The starting design is a nanobody that sits against a patch of helices and loops on an alpha/beta hydrolase from Bacteroides cellulosilyticus.

Target: KKTLSDAEQAIRMIRQHAKEWGINPNQVGVMGASAGGHLAASLSTLYSSDETRPDFQILLYPVISMVPGITHGGSRKNLLGDNPTKELEDAYSLERRVSPRSPQAFIVLSADDGAVPPMNSIGYFLALNQQKVPVSMHIYPIGGHGWGFRDNFTYKRQWTEELEKWLRDGVKFEKK

Starting nanobody: EVQLVESGGGLVQAGGSLRLSCVASGIDLDGTYLAWYRQPPGNERDWVATILYGYKTYADSVKGRFTVSRDNAKNTLYLQMNSLEPEDTATYYCWDYNARIWGQGTLVTVSS

The two are predicted to dock like this:
């Protein structure tokens, strides 16, 4: 649909106006949770040009795969319809679209996520690591799905501190 | 030269069991998504089970009755089918997501 195209246009606009807005055009990232994680990872694997390629990706309990049994059924239906072709399923199973140029990633999830199976994140991590893309992943033992920045998530402090440290020290950017 | 070959199908009475095999040649099954699908007569292929490493998932219609597994040393994917019902009658196919290939299929007929 047009959601990916709109998101690519947003990155393009940010980079085109970077000097006017005082932004470093080489430090533009994406962040997404759940189904929005699939969009964020789509920007990171299916980008149409270097201008729309994010410099890093931050994924919270993301939907990644469209493979039956791995995917989130509702997200698959919304994105691909009821009876997608294998070609379409493959095209949007983002663990299969990772390349050496995919942006470095920070991934967090709970092991007990009943909505989006953890294999979405684990499969993406393995694909990134296979391609030598820097990736950090943190799996917390409990919390379910959808906790984000909520104060009642047991591991909120841990994951947000790890993200902050990653952004400060772990992510590597080209100088210019 | 890359092939998946299913075997183990046949005629079985309701309540019976069968074990299907899918042997790969020319490609290594380790570290890839592998799936079983089935195509009932006159219908589309339906997903049955998916396996990646030790992670296994099943369609609701077969949960508790079917078990997917693999033997990396033999480069073989298995489907153990127990408590078979006439609705399980279909040609069963294995699918390798990396190679993007199907086997030729093996027919399972479950009689009442």
């Amino acid at each position: 649909k047009k959601t990916l195209s709109d998101a690519e246009q947003a990155i393009r606009m940010i980079r085109q106006h970077a000097k006017e807005w005082g932004i470093n055009p080489n430090q533009v990232g994406v962040m997404g949770a759940s189904a929005g994680g699939h969009l964020a990872a789509s920007l990171s694997t299916l980008y149409s040009s270097d201008e729309t390629r994010p410099d890093f990706q931050i994924l919270l309990y993301p939907v990644i795969s469209m493979v039956p049994g791995i995917t989130h059924g509702g997200s698959r239906k919304n994105l691909l319809g009821d009876n997608p072709t294998k070609e379409l399923e493959d095209a949007y199973s983002l663990e299969r679209r990772v390349s050496p140029r995919s942006p470095q990633a920070f991934i967090v999830l709970s092991a007990d996520d009943g909505a989006v199976p953890p294999m979405n994140s684990i499969g993406y991590f393995l694909a990134l690591n296979q391609q030598k893309v820097p990736v950090s992943m943190h799996i917390y033992p409990i919390g379910g799905h959808g906790w984000g920045f909520r104060d009642n998530f047991t591991y909120k402090r841990q994951w947000t501190e790890e993200l902050e440290k990653w952004l400060r020290d772990g992510v590597k950017f080209e100088k210019k | 030269e890359v092939q998946l070959v299913e075997s183990g199908g046949g005629l079985v009475q309701a309540g019976g069991s069968l074990r299907l095999s899918c042997v790969a040649s020319g490609i290594d099954l380790d570290g890839t998504y592998l799936a079983w699908y089935r195509q009932p007569p006159g219908n589309e292929r339906d997903w049955v089970a998916t396996i990646l490493y030790g992670y296994k998932t099943y369609a609701d219609s077969v949960k508790g009755r079917f078990t997917v597994s693999r033997d990396n040393a033999k480069n073989t994917l298995y489907l153990q089918m127990n408590s078979l019902e006439p609705e399980d009658t279909a040609t069963y196919y294995c699918w390798d997501y990396n190679a993007r290939i199907w086997g030729q299929g093996t027919l399972v007929t479950v009689s009442s």

Numbering runs sequentially along each chain, not by an antibody scheme. The nanobody's CDR1 and CDR2 cover a largely nonpolar surface that includes the target's Ile70, Met119 and Leu126, while CDR3 meets the target's charged Glu89, Asp90 and Arg96. None of these nanobodies has been made or assayed; all structures and outcomes are computed.

Each variant is compared with the reference, the best design so far, and its mutations are carried forward only if it comes out ahead. Mutated residues always belong to the nanobody, and the partners they touch belong to the target.

## Changes in all three loops

Tyr33 in CDR1 packs against Val67 and Ile70 and hydrogen-bonds to Glu95. Tyr55 in CDR2 lies on Ile70 and Met119, and Asn98 in CDR3 hydrogen-bonds to Arg96. What does Tyr33→Met/Tyr55→Phe/Asn98→Phe do?

It comes out far behind in the prediction, with no reliable placement on the target. Giving up polar anchors may contribute, but no single mutation can be blamed.

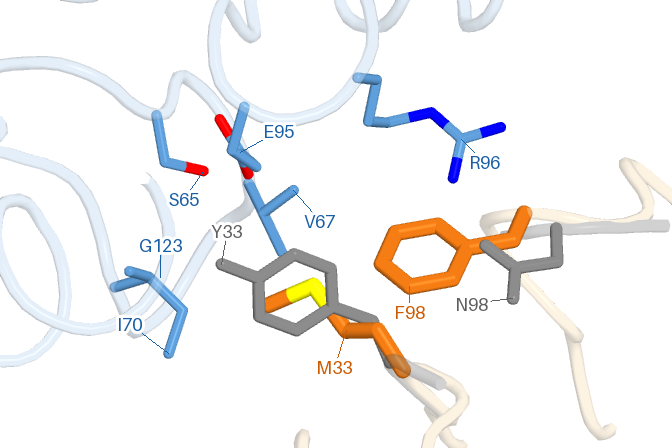
Tyr33→Met and Asn98→Phe overlaid on the reference pose near the target's Glu95 and Arg96, with old side chains gray, new ones orange and target residues blue. Here and below, any dashes link polar atoms that lie close in one sampled model; some don't hold up in repeat predictions, and the text doesn't count them.

## Three tyrosines

Tyr97 in CDR3 touches Val67 and hydrogen-bonds to Glu89 and, through its backbone, Arg96. How does Tyr33→Ala/Tyr55→Lys/Tyr97→Arg fare, replacing it along with both tyrosines on Ile70?

Computed binding goes down sharply, and the docking is uncertain. Losing so much aromatic surface is a plausible cause.

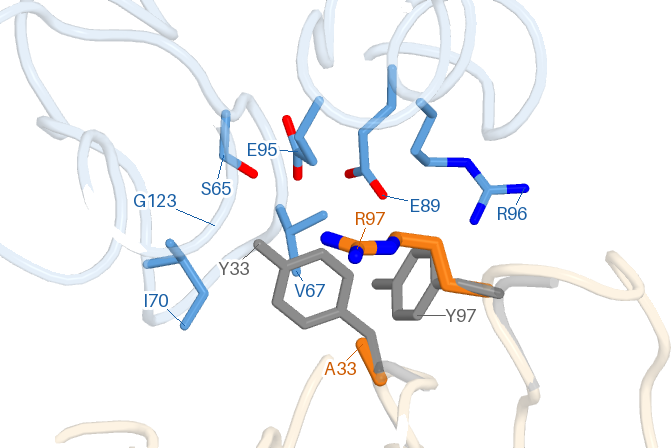
Tyr97→Arg and Tyr33→Ala overlaid on the reference pose by the target's Val67, Glu89 and Arg96.

## Tryptophans in CDR1 and CDR2

Tyr53 in CDR2 rests on Leu126, while Tyr33 and Tyr97 share Val67. Does Tyr33→Trp/Tyr53→Trp/Tyr97→Leu suit these nonpolar partners?

It is predicted to bind much worse, without a dependable pose. The larger rings may crowd the interface, and leucine cannot hydrogen-bond to Glu89.

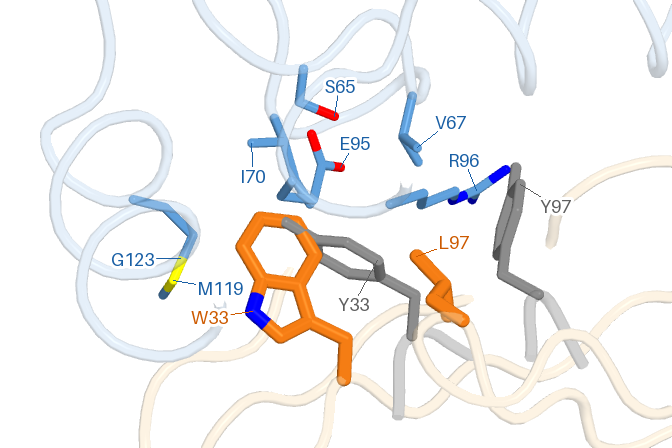
Tyr33→Trp and Tyr97→Leu near the target's Val67, Ile70 and Glu95.

## A charge reversal

Arg100 in CDR3 forms a salt bridge with Asp90 but sits near the like-charged Arg96. Tyr97 reaches Glu89, and Tyr55 covers Ile70 and Met119. What follows from Tyr55→Phe/Tyr97→Asn/Arg100→Asp?

This variant comes out ahead in the prediction and becomes the reference. Asp100 forms a salt bridge with Arg96, though it now lies near the like-charged Asp90. Asn97 hydrogen-bonds to Glu95, packs against Arg96 and keeps the backbone bond to it. Phe55 lies on Met119 and Ile122.

Elsewhere, the nanobody's Tyr33 trades its hydrogen bond with Glu95 for one with the Met119 backbone, and its Tyr37 leaves the target's Lys86. A better match to Arg96 may explain the gain, although the three mutations share the credit.

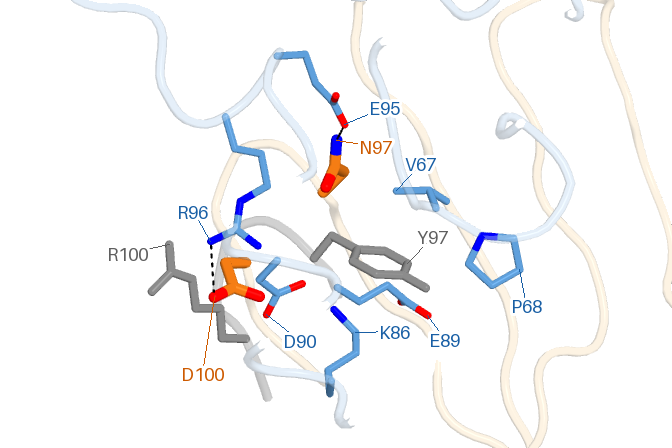
Tyr97→Asn and Arg100→Asp among the target's Asp90, Glu95 and Arg96.

## Glutamine, isoleucine and arginine

Tyr33 now stretches from Ser65 to Met119 and Gly123, Leu52 in CDR2 touches Met119, and Asn97 holds Glu95 and Arg96. Where does Tyr33→Gln/Leu52→Ile/Asn97→Arg lead?

Computed binding drops steeply, and no clear arrangement emerges. Arg97 might be repelled by the target's Arg96.

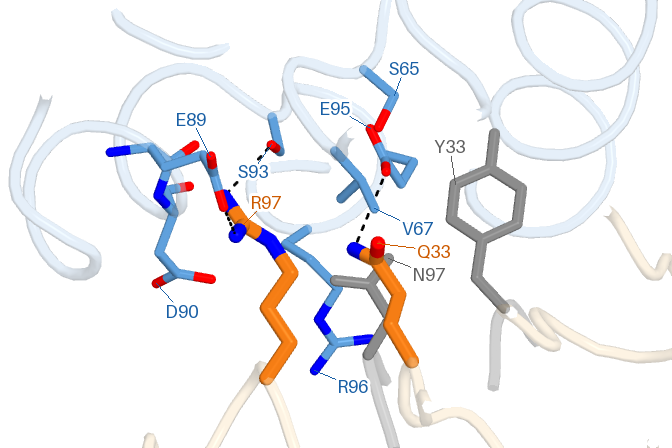
Tyr33→Gln and Asn97→Arg near the target's Val67, Glu95 and Arg96.

## Longer side chains

Thr50 in CDR2 hydrogen-bonds to the Pro68 backbone and, like Tyr33, touches Ile70. Asn97 bonds to Glu95. What happens with Tyr33→Trp/Thr50→Arg/Asn97→Tyr?

The variant falls far behind in the prediction and cannot be placed with confidence. All three side chains grow, so crowding is possible.

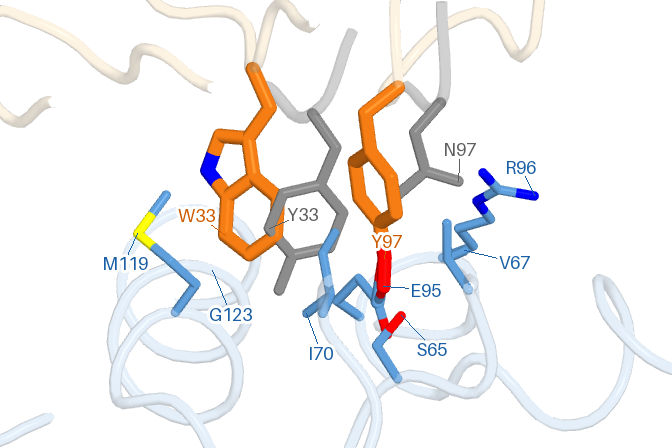
Tyr33→Trp and Asn97→Tyr beside the target's Val67, Ile70 and Glu95.

## Positions 55, 97 and 98

Phe55 covers Met119 and Ile122, Asn97 engages Glu95 and Arg96, and Asn98 now only grazes Gln130. How is Phe55→Trp/Asn97→Met/Asn98→Gln received?

It is predicted to bind far worse, with an unresolved pose. Methionine cannot replace the amide's hydrogen bond to Glu95, which may matter.

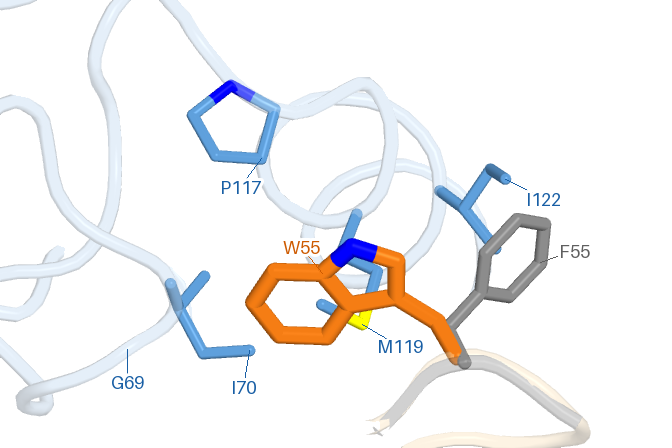
Phe55→Trp overlaid on the reference pose near the target's Pro117, Met119 and Ile122.

## Two rings and an acid

Tyr33 and Leu52 both contact Met119, and Asn97 sits against Glu95 and Arg96. What about Tyr33→Phe/Leu52→Tyr/Asn97→Asp?

Computed binding goes down a long way, leaving no trustworthy complex. Aspartate is nearly the shape of asparagine, but it cannot donate a side-chain hydrogen bond and would probably repel Glu95.

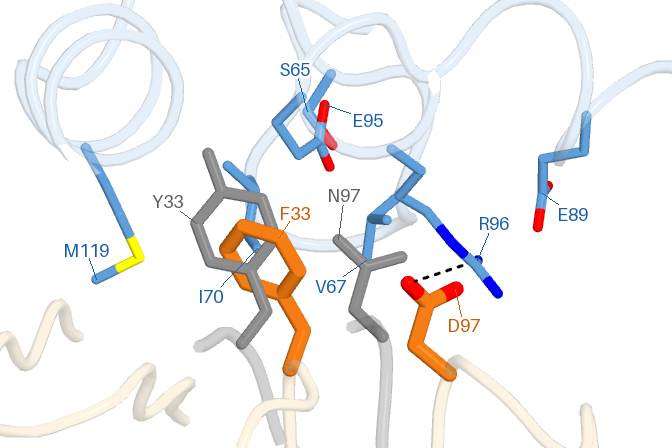
Tyr33→Phe and Asn97→Asp near the target's Glu95, Arg96 and Met119.

## Moving a negative charge

Tyr33 packs on Val67, Ile70 and Glu95, Phe55 packs on Met119, and Asp100 pairs with Arg96. How does Tyr33→Asp/Phe55→Tyr/Asp100→Asn compare?

It lands well behind in the prediction, its position in doubt. The salt bridge is given up, and Asp33 would likely face nonpolar residues and another acid.

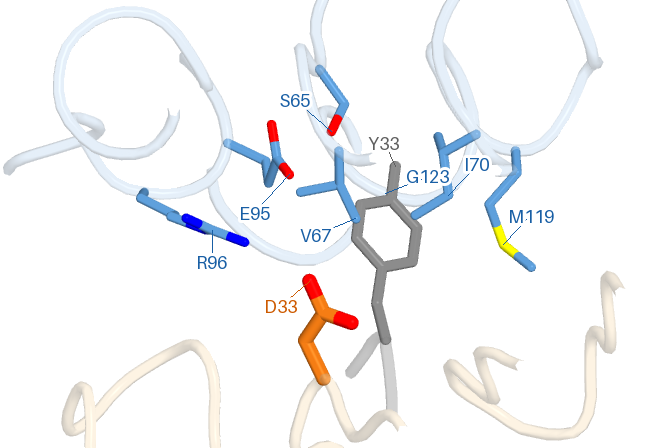
Tyr33→Asp amid the target's Val67, Ile70 and Glu95.

## Within CDR2

Leu52 touches Met119, Tyr53 just brushes Leu126, and Thr57 hydrogen-bonds to the Gly69 backbone. What does Leu52→Gly/Tyr53→Trp/Thr57→Ile bring?

Predicted binding is much worse, and no firm pose is found. Glycine offers no side chain for packing and isoleucine no hydroxyl, so CDR2 may lose its hold.

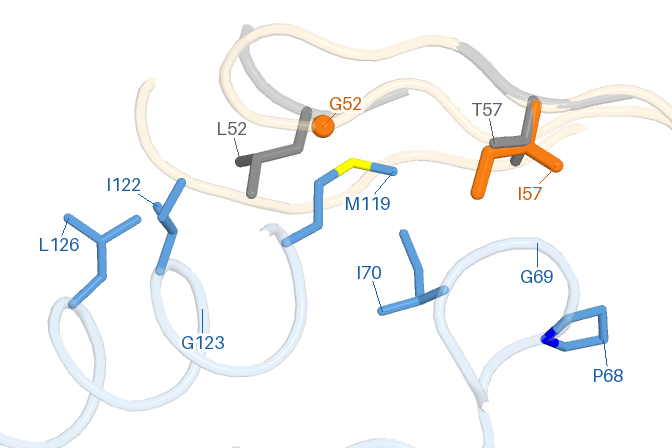
Thr57→Ile and Leu52→Gly overlaid on the reference pose by the target's Gly69 and Met119.

## A lysine and two serines

Tyr33 and Thr50 share Ile70, and Asp100 pairs with Arg96. What comes of Tyr33→Lys/Thr50→Ser/Asp100→Ser?

Computed binding falls heavily, with no convincing fit. Lysine could in principle reach Glu95, but its charge may sit badly beside Val67 and Ile70, and Ser100 cannot form a salt bridge.

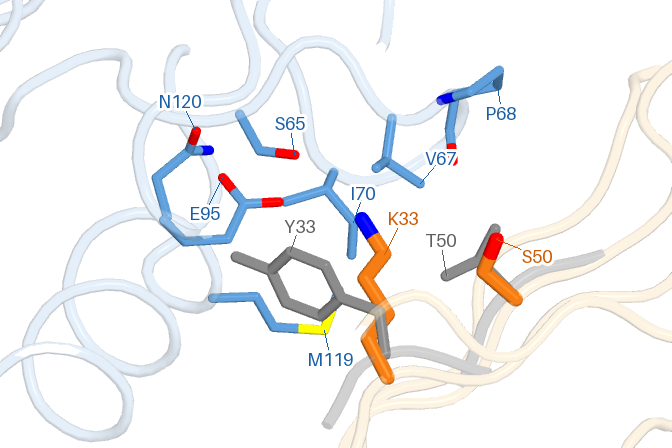
Tyr33→Lys and Thr50→Ser overlaid on the reference pose near the target's Pro68, Ile70 and Glu95.

## Aromatics in CDR3

Asn97 and Asp100 both engage Arg96, while Tyr53 lightly meets Leu126. How does Tyr53→Leu/Asn97→Phe/Asp100→Tyr do?

The prediction puts it far behind and leaves its orientation unsettled. Rings can stack on arginine, but here they would cost both the salt bridge and the hydrogen bond to Glu95.

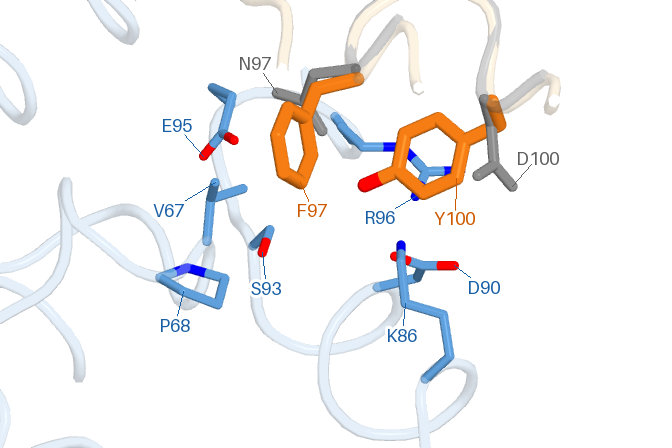
Asp100→Tyr and Asn97→Phe overlaid on the reference pose by the target's Asp90, Glu95 and Arg96.

## Positions 53, 57 and 97

Tyr53 skims Leu126, Thr57 bonds to Gly69, and Asn97 bonds to Glu95. What is the effect of Tyr53→Phe/Thr57→Asn/Asn97→Tyr?

The variant is predicted to bind far worse and has no credible pose. Tyr97 is accommodated in the starting design, so the cause may lie in its altered surroundings or in CDR2.

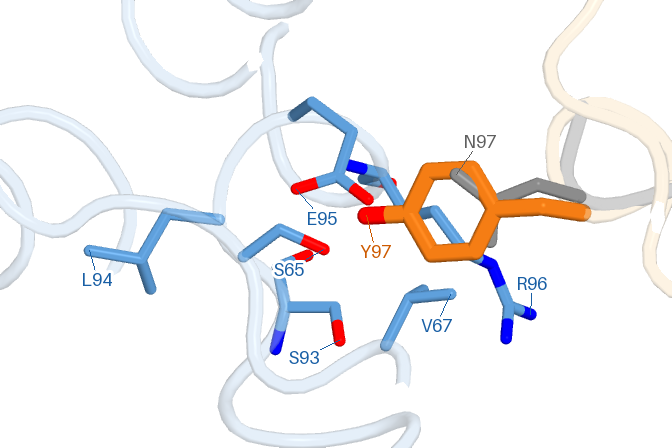
Asn97→Tyr overlaid on the reference pose near the target's Val67, Glu95 and Arg96.

## Methionine, asparagine and lysine

Tyr33 and Asn97 both touch Glu95, and Thr57 rests on Gly69. Where does Tyr33→Met/Thr57→Asn/Asn97→Lys stand?

It comes out far behind in the prediction, again without a secure placement. As with arginine, a positive charge at 97 may conflict with the target's Arg96.

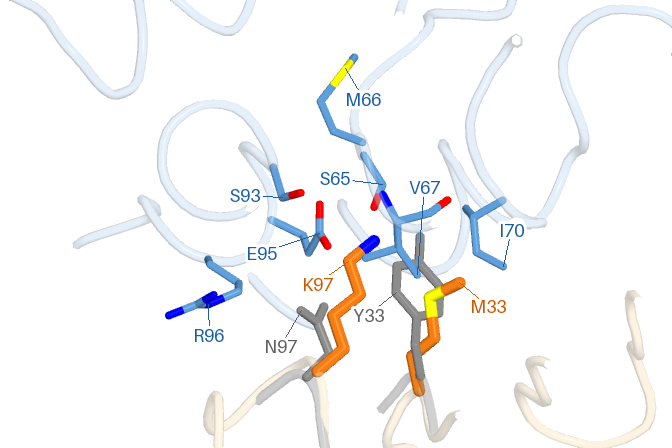
Tyr33→Met and Asn97→Lys overlaid on the reference pose by the target's Ile70, Glu95 and Arg96.

## Around the target's Met119

Tyr33, Leu52 and Phe55 all pack against Met119, and Tyr33 also bonds to its backbone. How does this cluster take Tyr33→Phe/Leu52→Gln/Phe55→Leu?

Computed binding goes down greatly, and the complex is poorly defined. A polar residue at 52 and a smaller one at 55 may cover the methionine less well.

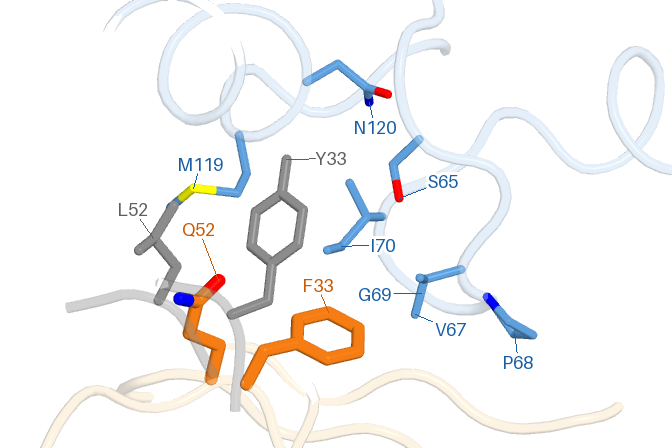
Tyr33→Phe and Leu52→Gln near the target's Ile70 and Met119.

## Positions 50, 97 and 100

Thr50 bonds to the Pro68 backbone, while Asn97 and Asp100 lie against Arg96. What does Thr50→Tyr/Asn97→Arg/Asp100→Leu yield?

It is predicted to bind much worse, with no pose to rely on. The target's Arg96 would lose its acidic partner and gain a positive neighbor, probably a poor exchange.

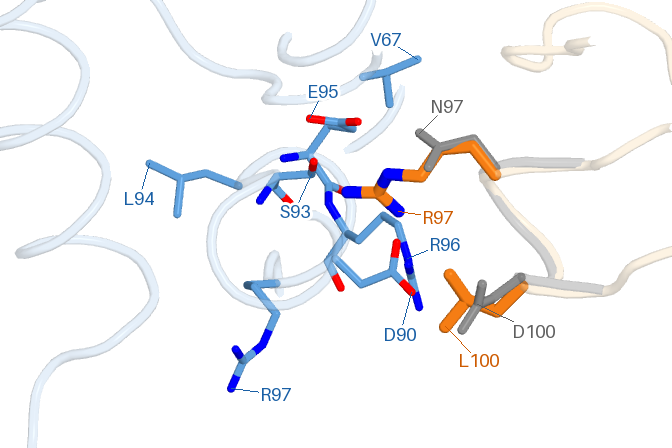
Asn97→Arg and Asp100→Leu overlaid on the reference pose near the target's Asp90, Glu95 and Arg96.

## Two isoleucines and a phenylalanine

Gly31 in CDR1 barely reaches Leu126 and Gln130, Asn98 grazes Gln130, and Tyr33 packs broadly from Val67 to Gly123. What happens with Gly31→Ile/Tyr33→Ile/Asn98→Phe?

Computed binding goes up sharply, and this variant becomes the reference. Phe98 packs against Glu95 and the helical Gly123, Leu126, Ala127 and Gln130. Ile33 retains only Ile70, and the Ile31 backbone hydrogen-bonds to Gln130. The nanobody's Leu52 and Tyr53 gain Ile122, while its Thr50 leaves Pro68 and Ile70 for Met119.

The smaller residue at 33 may free space over Gly123 for the new ring. Yet Phe98 also appears in the first variant, with Met33 and the original Tyr97 and Arg100, so its value seems to depend on context.

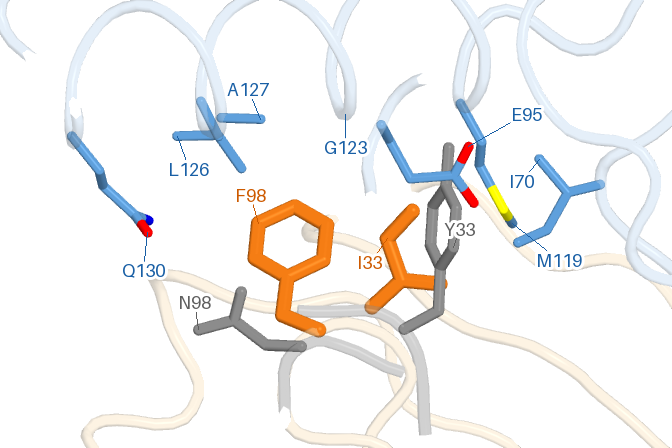
Tyr33→Ile and Asn98→Phe against the target's Ile70, Gly123, Leu126 and Ala127.

## What this target wants

The best design carries Gly31→Ile/Tyr33→Ile/Tyr55→Phe/Tyr97→Asn/Asn98→Phe/Arg100→Asp. It is predicted to bind far better than the start, with moderate confidence in its interface.

Final nanobody: EVQLVESGGGLVQAGGSLRLSCVASGIDLDITILAWYRQPPGNERDWVATILYGFKTYADSVKGRFTVSRDNAKNTLYLQMNSLEPEDTATYYCWDNFADIWGQGTLVTVSS

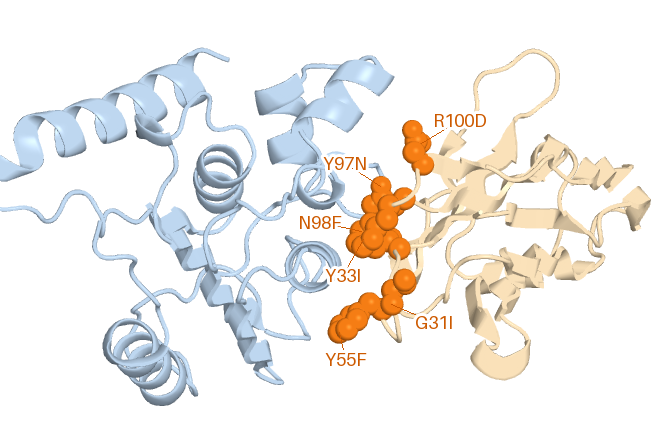
The final complex, with the target pale blue, the nanobody pale orange and side chains changed from the start as orange spheres.

The predictions favor nonpolar cover for the target's helical face: Leu52, Tyr53 and Phe55 around its Met119 and Ile122, and an aromatic ring at 98 over its Gly123 and Ala127, accompanied by isoleucines at 31 and 33. The nanobody's Trp47 and Thr57 hold the target's Pro68–Gly69 loop.

At the charged edge, they favor a small neutral hydrogen-bond donor at 97 for the target's Glu95, and an acid at 100, which finally pairs with both its Lys86 and Arg96.

They disfavor variants that put a charge at 33 or 97, remove the acid at 100, strip the nonpolar side chain from 52, or add tryptophan at 33, 53 or 55. Since every mutation is tried in company, these preferences are inferences from combinations.